The surface this nanobody covers is a largely hydrophobic helical face, rich in leucine and bordered by loops and a strand near the N-terminus. It belongs to an HhH-GPD family base excision DNA repair protein from Actinomycetota. The structures are computed, and so is every change in binding described here; nothing has been measured.

Target sequence: MIWYRGGGYPPGMDATLRLAQQPEADALLARSPLALLTGMLLDQQVPMEWAFTGPYTIARRMGADDLDAHEIAAYDPERFPELLSEKPAVHRYPGSMAKRIQQLCQYLVEPTTATRPPCGATPPPAPNSSSG

Starting nanobody: DVQLVESGGGLVQAGGSLGLSCAASGTSDGINIMGWYRQAPGKQREMVATSWNDGRTNYADSAKGRFTISRDNAKNTVYLQMNSLKPEDTAVYYCNYIVFYKGGKAEYYWGQGTQVTVSS

A model of the two together, with the target as the first chain:
């Protein structure tokens, strides 16, 4: 469940974010924590405005109006970098960023990783943790 | 539910320093990000700095070199040290807490804001 602007947000404040400076992209960032997280991940070695447009661009290229962590996690790992590379590219380094976004989503959709089978079972490798 | 308690705002002369803090009631494992956003009169809200619970940080260009975000995971508290303050830094500063749960769900929380005023 997503909240934005309701948990203590002052009355009368214009609640629009200015990150991408594109109305639809900023609206997605305001309502979608995954979109905001994805923008923060993309916010390296490119202007902030470009990085924070990326979540909306990815959603639209996937035919949706929001990001879906399960859909991204399961997307063909050879095709997802191509999706980010379509013009205009989502990032200066779209291949690397695609892999990082996909790994993040794979981590997020896993059941708890603290529960492992007893010794003698070999589960699939977990994705890299981004939270420590 | 998470509640955020901001403190440390106030009036300061240009060139001065101010420290903000934000304590979150409650904790969560997994990915969580605490950070500071600001909104000046007549402007949209913009990011200032964020701190991931794994130690990653993001800074807006306007904050780099002058502001430092830090975090005490044991106290679930984020700090923003603001140095070399300019009148352009005058704004209400909002603490933000984002938590991502296994299973693909996430929550946003915003503080009520603390005023920072930098006089010339």
């Amino acid at each position: 469940m997503i909240w934005y602007r309701g948990g203590g947000y002052p009355p009368g404040m214009d609640a629009t974010l200015r990150l991408a400076q594109q109305p639809e992209a900023d609206a997605l960032l305001a309502r979608s924590p995954l979109a905001l997280l994805t923008g923060m991940l993309l916010d390296q070695q490119v202007p902030m405005e470009w990085a924070f447009t990326g979540p909306y661009t990815i959603a639209r290229r996937m035919g949706a109006d929001d990001l879906d962590a399960h859909e991204i996690a399961a997307y063909d790992p050879e095709r997802f970098p191509e999706l980010l590379s379509e013009k205009p590219a989502v990032h200066r380094y779209p291949g690397s960023m695609a892999k990082r976004i996909q790994q993040l989503c794979q981590y997020l959709v896993e059941p708890t990783t603290a529960t492992r089978p007893p010794c003698g079972a070999t589960p699939p490798p977990a994705p890299n943790s981004s939270s420590g | 539910d998470v509640q955020l308690v901001e403190s440390g705002g106030g009036l300061v002369q240009a060139g001065g320093s101010l420290g903000l803090s934000c304590a979150a009631s409650g904790t969560s494992d997994g990915i969580n990000i605490m950070g500071w956003y600001r909104q000046a009169p007549g402007k949209q809200r913009e990011m200032v700095a964020t701190s991931w619970n794994d130690g990653r940080t993001n800074y807006a260009d306007s904050a780099k070199g002058r502001f430092t975000i830090s975090r005490d995971n044991a106290k679930n508290t984020v700090y923003l040290q603001m140095n070399s303050l300019k009148p352009e830094d005058t704004a209400v500063y909002y603490c933000n807490y984002i938590v991502f749960y296994k299973g693909g769900k996430a929550e946003y929380y915003w503080g009520q804001g603390t005023q920072v005023t930098v006089s010339s």

Residues are numbered sequentially along each chain, with no antibody numbering scheme. In the starting model, the binder's CDR3 lies across target Pro33, Leu36 and Leu108, while CDR1 and CDR2 meet the helix around target Met40. The framework reaches the loop around target Thr16. Each step edits the template, meaning the best design so far, and is judged against it.

## Step 1: position 101 in CDR3

The edit p.Tyr101Asp gives a large predicted loss. Binder Tyr101 only grazes target Leu108, yet with aspartate there the complex cannot be modelled reliably. So light a contact does not explain the result. The ring may support the shape of CDR3, or a charge may be unwelcome beside the hydrophobic face.

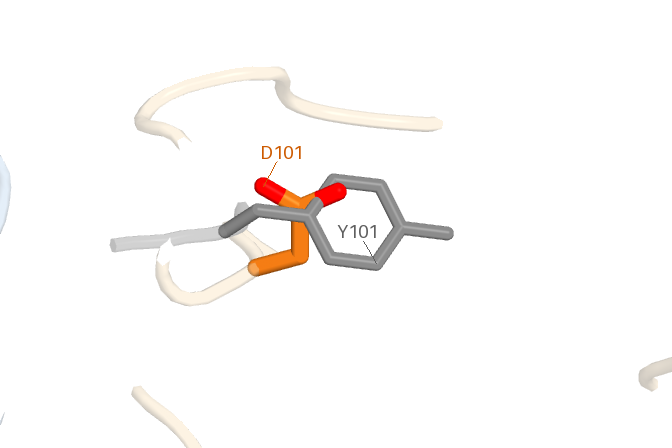
The p.Tyr101Asp site, with the old side chain gray and the new one orange; target residues, blue in these close-ups, are too distant to be drawn here. Here and below, any dashes link polar atoms that lie close in one sampled model; a bond that most other predictions lack is treated as absent in the text.

## Step 2: position 100 in CDR3

Next door, p.Phe100Arg is predicted to be severely damaging. Binder Phe100 nestles among target Pro33, Leu34, Leu37 and Leu108, and the variant has no dependable placement. Arginine would bring a charge that needs water or a polar partner into a patch that offers hydrocarbon, which is the likely problem.

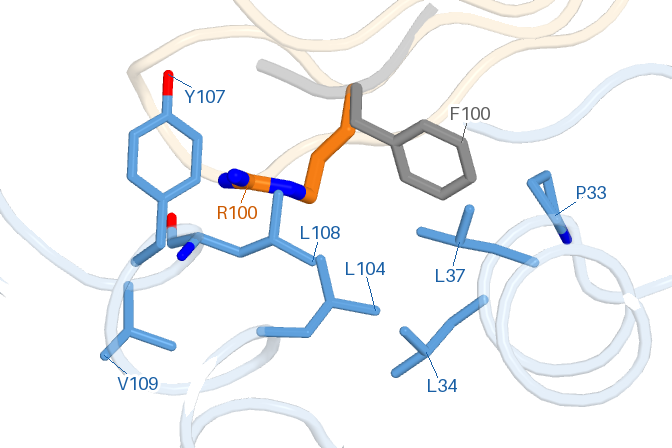
The p.Phe100Arg variant laid onto the template's pose, near target Pro33, Leu34, Leu37 and Leu108.

## Step 3: position 33 in CDR1

With p.Ile33Leu, the predicted loss is large. Binder Ile33 rests against target Met40, whereas the leucine variant yields no trustworthy pose. The two side chains are isomers and similarly hydrophobic, so shape is the probable issue: isoleucine branches at the beta carbon, leucine one carbon further out.

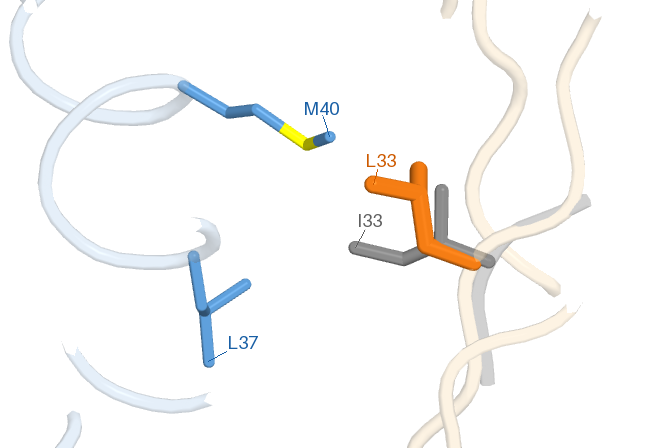
The p.Ile33Leu variant superposed on the template's pose, with target Leu37 and Met40.

## Step 4: position 105 in CDR3

The edit p.Lys105Tyr is predicted to be advantageous. Binder Lys105 makes no lasting contact, but tyrosine lies against target Trp3 and Pro117, both good partners for an aromatic ring. Its neighbours adjust too. Binder Gly104 and Ala106 form backbone hydrogen bonds with target Trp3 and Arg5, respectively, and Ala106 trades its contact with target Pro33 for one with target Tyr4. The ring plausibly helps seat CDR3 along the target's N-terminal strand. Tyr105 is carried into the template.

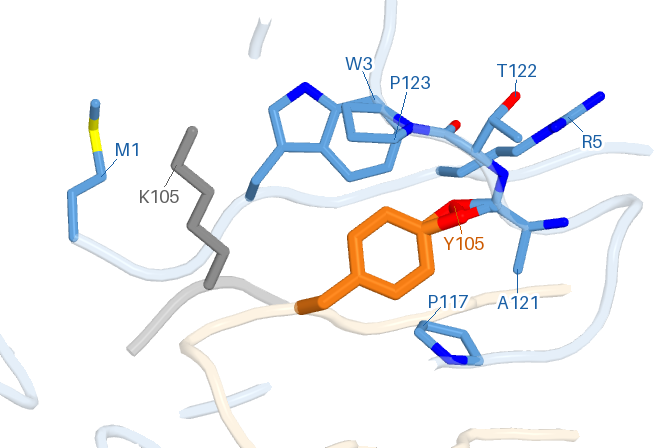
The p.Lys105Tyr site, with target Trp3, Arg5 and Pro117.

## Step 5: position 100 in CDR3

On the updated template, p.Phe100Arg again brings a large predicted loss. Phenylalanine still contacts target Pro33, Leu34, Leu37 and Leu108, and arginine again leaves the binding mode unresolved. The added contacts around binder Tyr105 apparently cannot compensate for a charge in this patch.

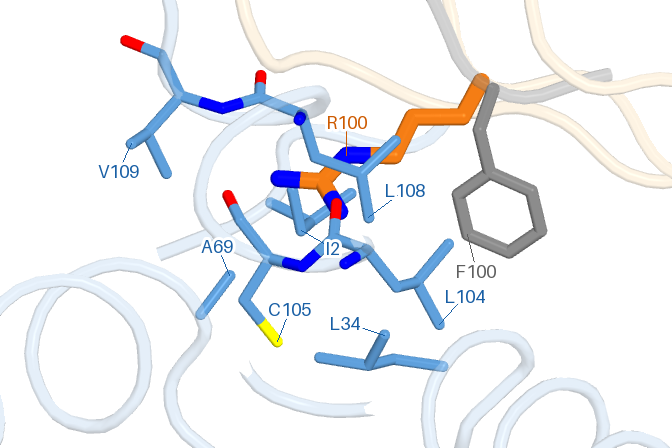
The p.Phe100Arg variant overlaid on the template's pose, with target Leu34, Leu104, Leu108 and Val109.

## Step 6: position 100 in CDR3

The aromatic exchange p.Phe100Trp is predicted to be highly damaging. No credible pose replaces the fit of phenylalanine between target Pro33 and the surrounding leucines. Since tryptophan is uncharged, charge cannot be the whole story at this position. The site seems to select for size and shape as well, and the indole may be too bulky.

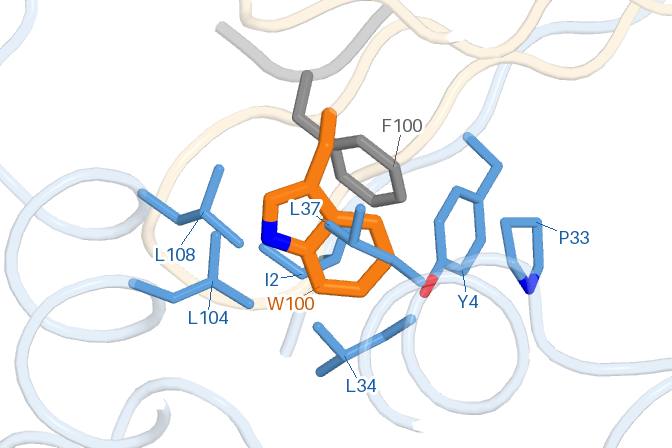
The p.Phe100Trp variant laid onto the template's pose, among target Pro33, Leu34, Leu37 and Leu108.

## Step 7: position 102 in CDR3

A large predicted loss follows p.Lys102Tyr. Binder Lys102 leans on target Tyr107 and makes a salt bridge with Glu110 in the target's adjoining loop. The tyrosine variant cannot be placed with confidence. Lysine suits this boundary because it combines a flexible hydrocarbon stem with a charged tip, and losing that charge pairing probably contributes to the result.

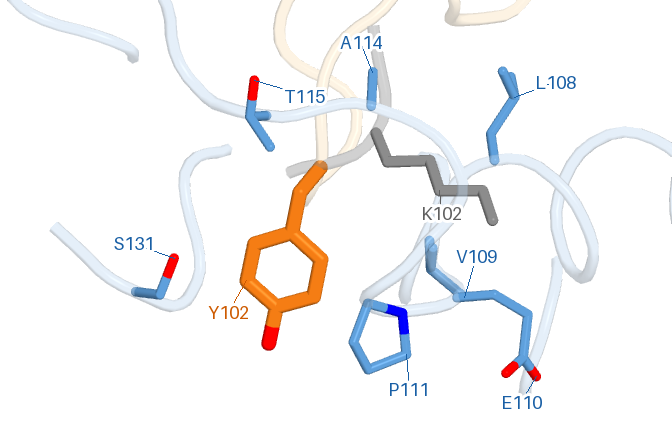
The p.Lys102Tyr site, with target Leu108, Val109, Glu110 and Pro111.

## Step 8: position 105 in CDR3

The edit p.Tyr105Arg is predicted to be damaging. The ring's contacts with target Trp3 and Pro117 disappear, and arginine puts a positive charge close to target Arg5. Binder Tyr108 picks up a contact with target Tyr4 as binder Ala106 loses one. Both lysine and arginine fare worse than tyrosine here, which suggests that this spot prefers a neutral ring to a cation.

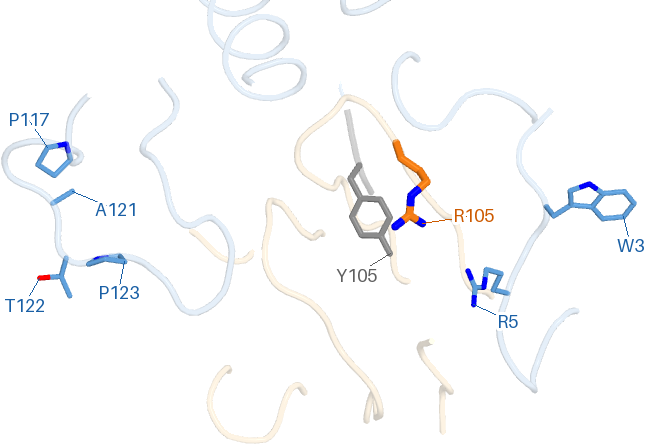
The p.Tyr105Arg site, with target Trp3, Arg5 and Pro117.

## Step 9: position 58 in CDR2

For p.Asn58Tyr, there is a predicted gain. In the template, binder Asn58 touches target Met40 and hydrogen-bonds to its backbone, as well as to the backbone and side chain of target Asp43. Tyrosine keeps the bonds to the Met40 backbone and the Asp43 side chain, while adding close packing against target Asp43, Met48 and Phe52. It appears to supply hydrophobic surface without giving up the polar role.

The pose also shifts. Binder Ile31, Ile33 and Tyr37 now reach target Leu37, Leu36 and Ala15, respectively, while binder Gln44 and Arg45 give up some packing on the target's loop. The benefit may therefore be spread across the interface. Tyr58 joins Tyr105 in the template.

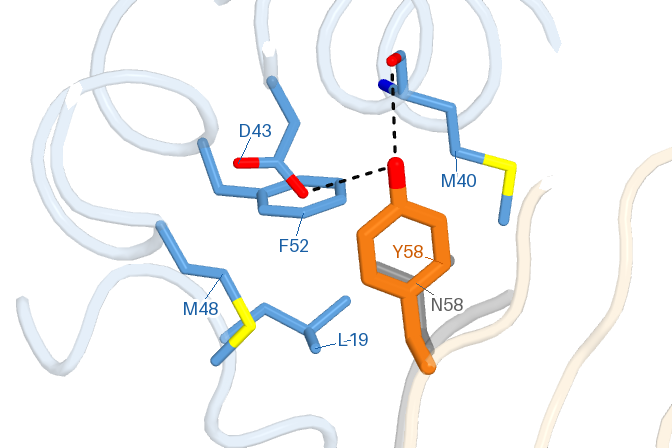
The p.Asn58Tyr site with the old binder laid onto the new pose, showing target Met40, Asp43, Met48 and Phe52.

## Step 10: position 58 in CDR2

The edit p.Tyr58Phe produces a large predicted loss. Phenylalanine still touches target Met40, but the hydrogen bonds go, along with the packing against target Asp43, Met48 and Phe52. The binder shifts, losing the new contacts of its Ile31, Ile33 and Tyr37 as its framework moves onto target Leu17 and Arg18. Only a hydroxyl has been removed, so that group probably anchors the ring.

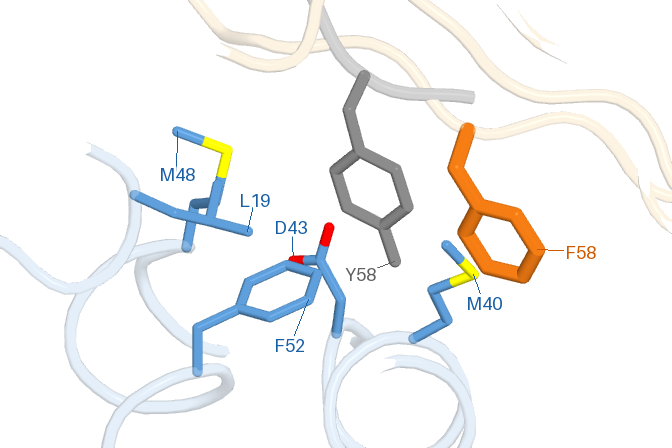
The p.Tyr58Phe site, with target Met40, Asp43, Met48 and Phe52.

## Step 11: position 101 in CDR3

In the case of p.Tyr101Ser, the change is predicted to be damaging. Tyrosine brushes target Leu108 and Arg116, and serine only Leu108. The pose moves, and binder Ile98 loses contact with target Pro33. Serine is neutral, so charge alone cannot account for both losses at this position. An indirect role for the ring in organising CDR3 would fit both, though the contacts do not establish it.

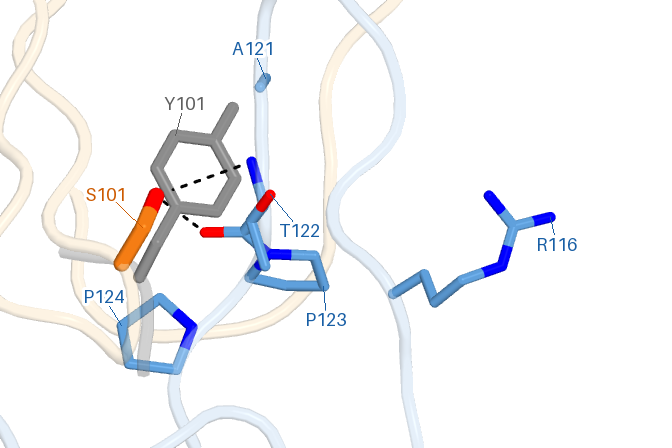
The p.Tyr101Ser site, with target Arg116, Ala121, Thr122 and Pro123.

## Step 12: position 100 in CDR3

The edit p.Phe100Asp is predicted to be very damaging. In this template, phenylalanine contacts target Pro33, Leu37 and Leu108; with aspartate, no convincing complex emerges. A short carboxylate would leave the space unfilled and be costly to shield from water. Taken with arginine and tryptophan, this points to a need for a nonpolar side chain of about phenylalanine's size.

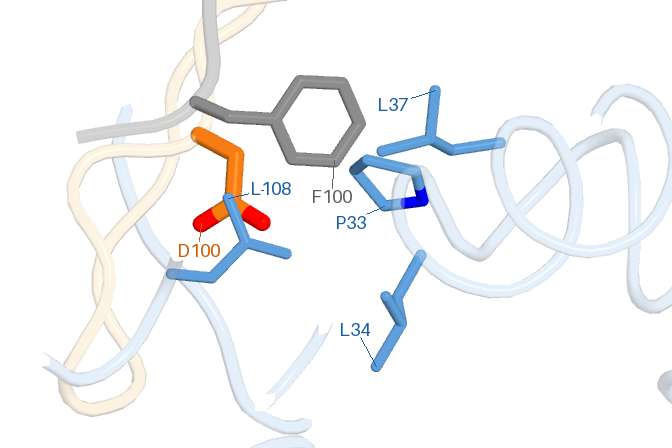
The p.Phe100Asp variant superposed on the template's pose, with target Pro33, Leu34, Leu37 and Leu108.

## Step 13: position 58 in CDR2

With p.Tyr58His comes a large predicted loss. Of tyrosine's contacts, histidine keeps only the packing against target Met40. The pose shifts much as it does with phenylalanine, at the expense of binder Ile31, Ile33 and Tyr37. Histidine can form hydrogen bonds, but its shorter ring presumably cannot put a polar atom where tyrosine does.

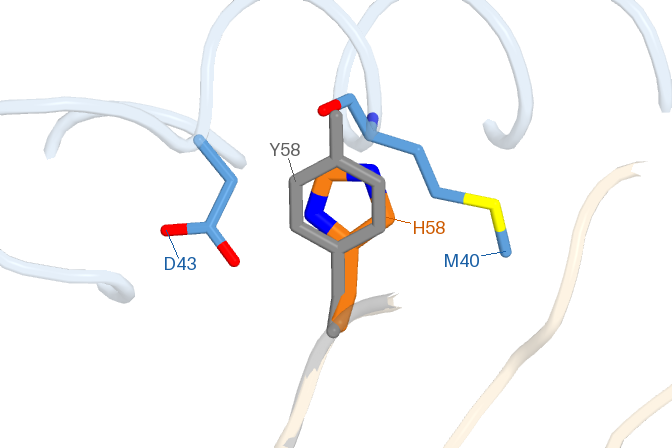
The p.Tyr58His site with the old binder laid onto the new pose, showing target Met40 and Asp43.

## Step 14: position 50 in CDR2

The edit p.Thr50Asp is predicted to be strongly damaging. Binder Thr50 is only in marginal contact with target Met40, yet the variant's position on the target is uncertain. Lost packing hardly explains this. More likely, a carboxylate is poorly accommodated beside the methionine, where the interface would restrict its access to water.

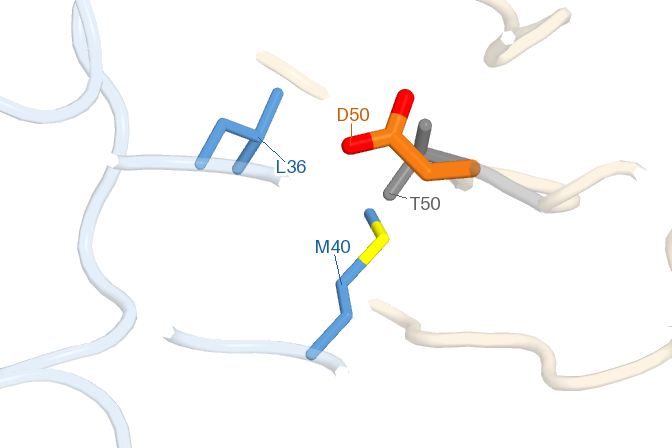
The p.Thr50Asp variant overlaid on the template's pose, near target Leu36 and Met40.

## Step 15: position 33 in CDR1

Applied to the current template, p.Ile33Leu again gives a large predicted loss. This time there is a pose to inspect. Isoleucine spans target Leu36, Leu37 and Met40, whereas leucine reaches only Met40. Further away, binder Ile98 leaves target Pro33, and the salt bridge between binder Glu107 and target Arg116 breaks. This supports the idea that the branching pattern matters for the fit against this helix.

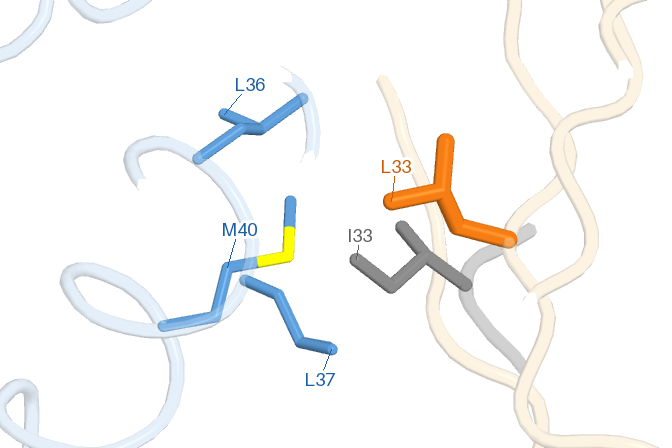
The p.Ile33Leu site, with target Leu36, Leu37 and Met40.

## Step 16: position 58 in CDR2

For p.Tyr58Ala, the predicted loss is large. Alanine makes just a glancing contact with target Asp43, with none of tyrosine's hydrogen bonds or hydrophobic packing. The binder shifts, and although its Gln39 finds the backbone of target Asp14, its Ile33 and Tyr37 lose target Leu36 and Ala15. Among the residues tried here, only tyrosine seems to combine enough reach with a well-placed polar group.

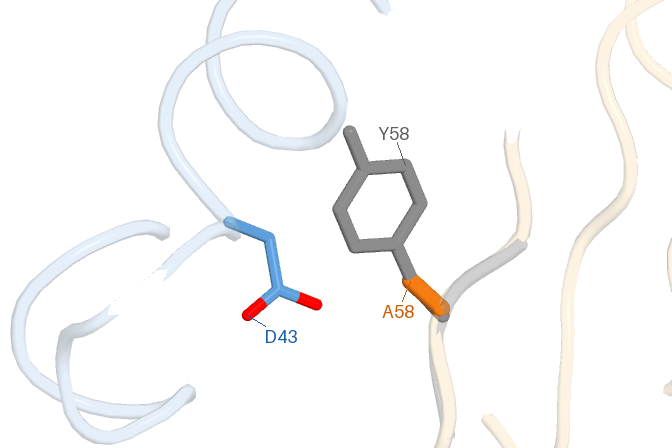
The p.Tyr58Ala site with the old binder laid onto the new pose, showing target Asp43.

## What this target asks of a binder

The best design overall carries p.Lys105Tyr and p.Asn58Tyr. It shows a large predicted gain over the start, and its interface is modelled with confidence.

Final nanobody: DVQLVESGGGLVQAGGSLGLSCAASGTSDGINIMGWYRQAPGKQREMVATSWNDGRTYYADSAKGRFTISRDNAKNTVYLQMNSLKPEDTAVYYCNYIVFYKGGYAEYYWGQGTQVTVSS

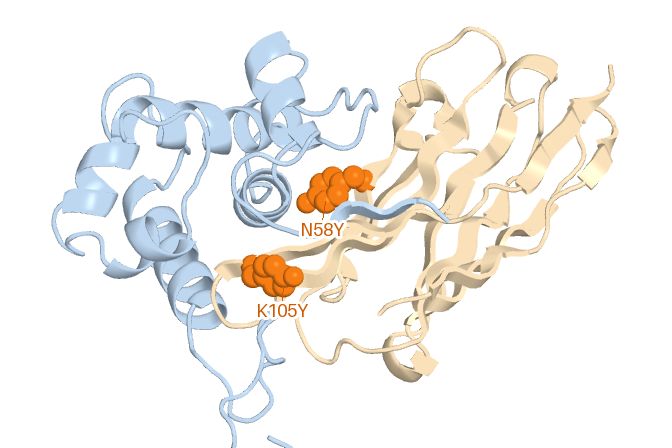
The whole final complex, with the target pale blue, the binder pale orange and the side chains that differ from the start as orange spheres.

The predictions favor a closely fitted hydrophobic centre: phenylalanine at binder position 100, against target Pro33, Leu37 and Leu108, and isoleucine at binder position 33, against target Leu36, Leu37 and Met40. Around that centre, they favor tyrosine at binder position 58, where it can both pack and hydrogen-bond near target Met40 and Asp43, and lysine at binder position 102, opposite target Glu110. Tyrosine is also preferred at binder position 105, where it gains contacts along the target's N-terminal strand, and at 101, despite little direct contact.

They argue against a charge at binder position 100, an acid at 50 or 101, and a cation at 105 near target Arg5. They also caution against exchanges that look conservative, since leucine at binder position 33, tryptophan at 100 and phenylalanine at 58 each bring a large predicted loss.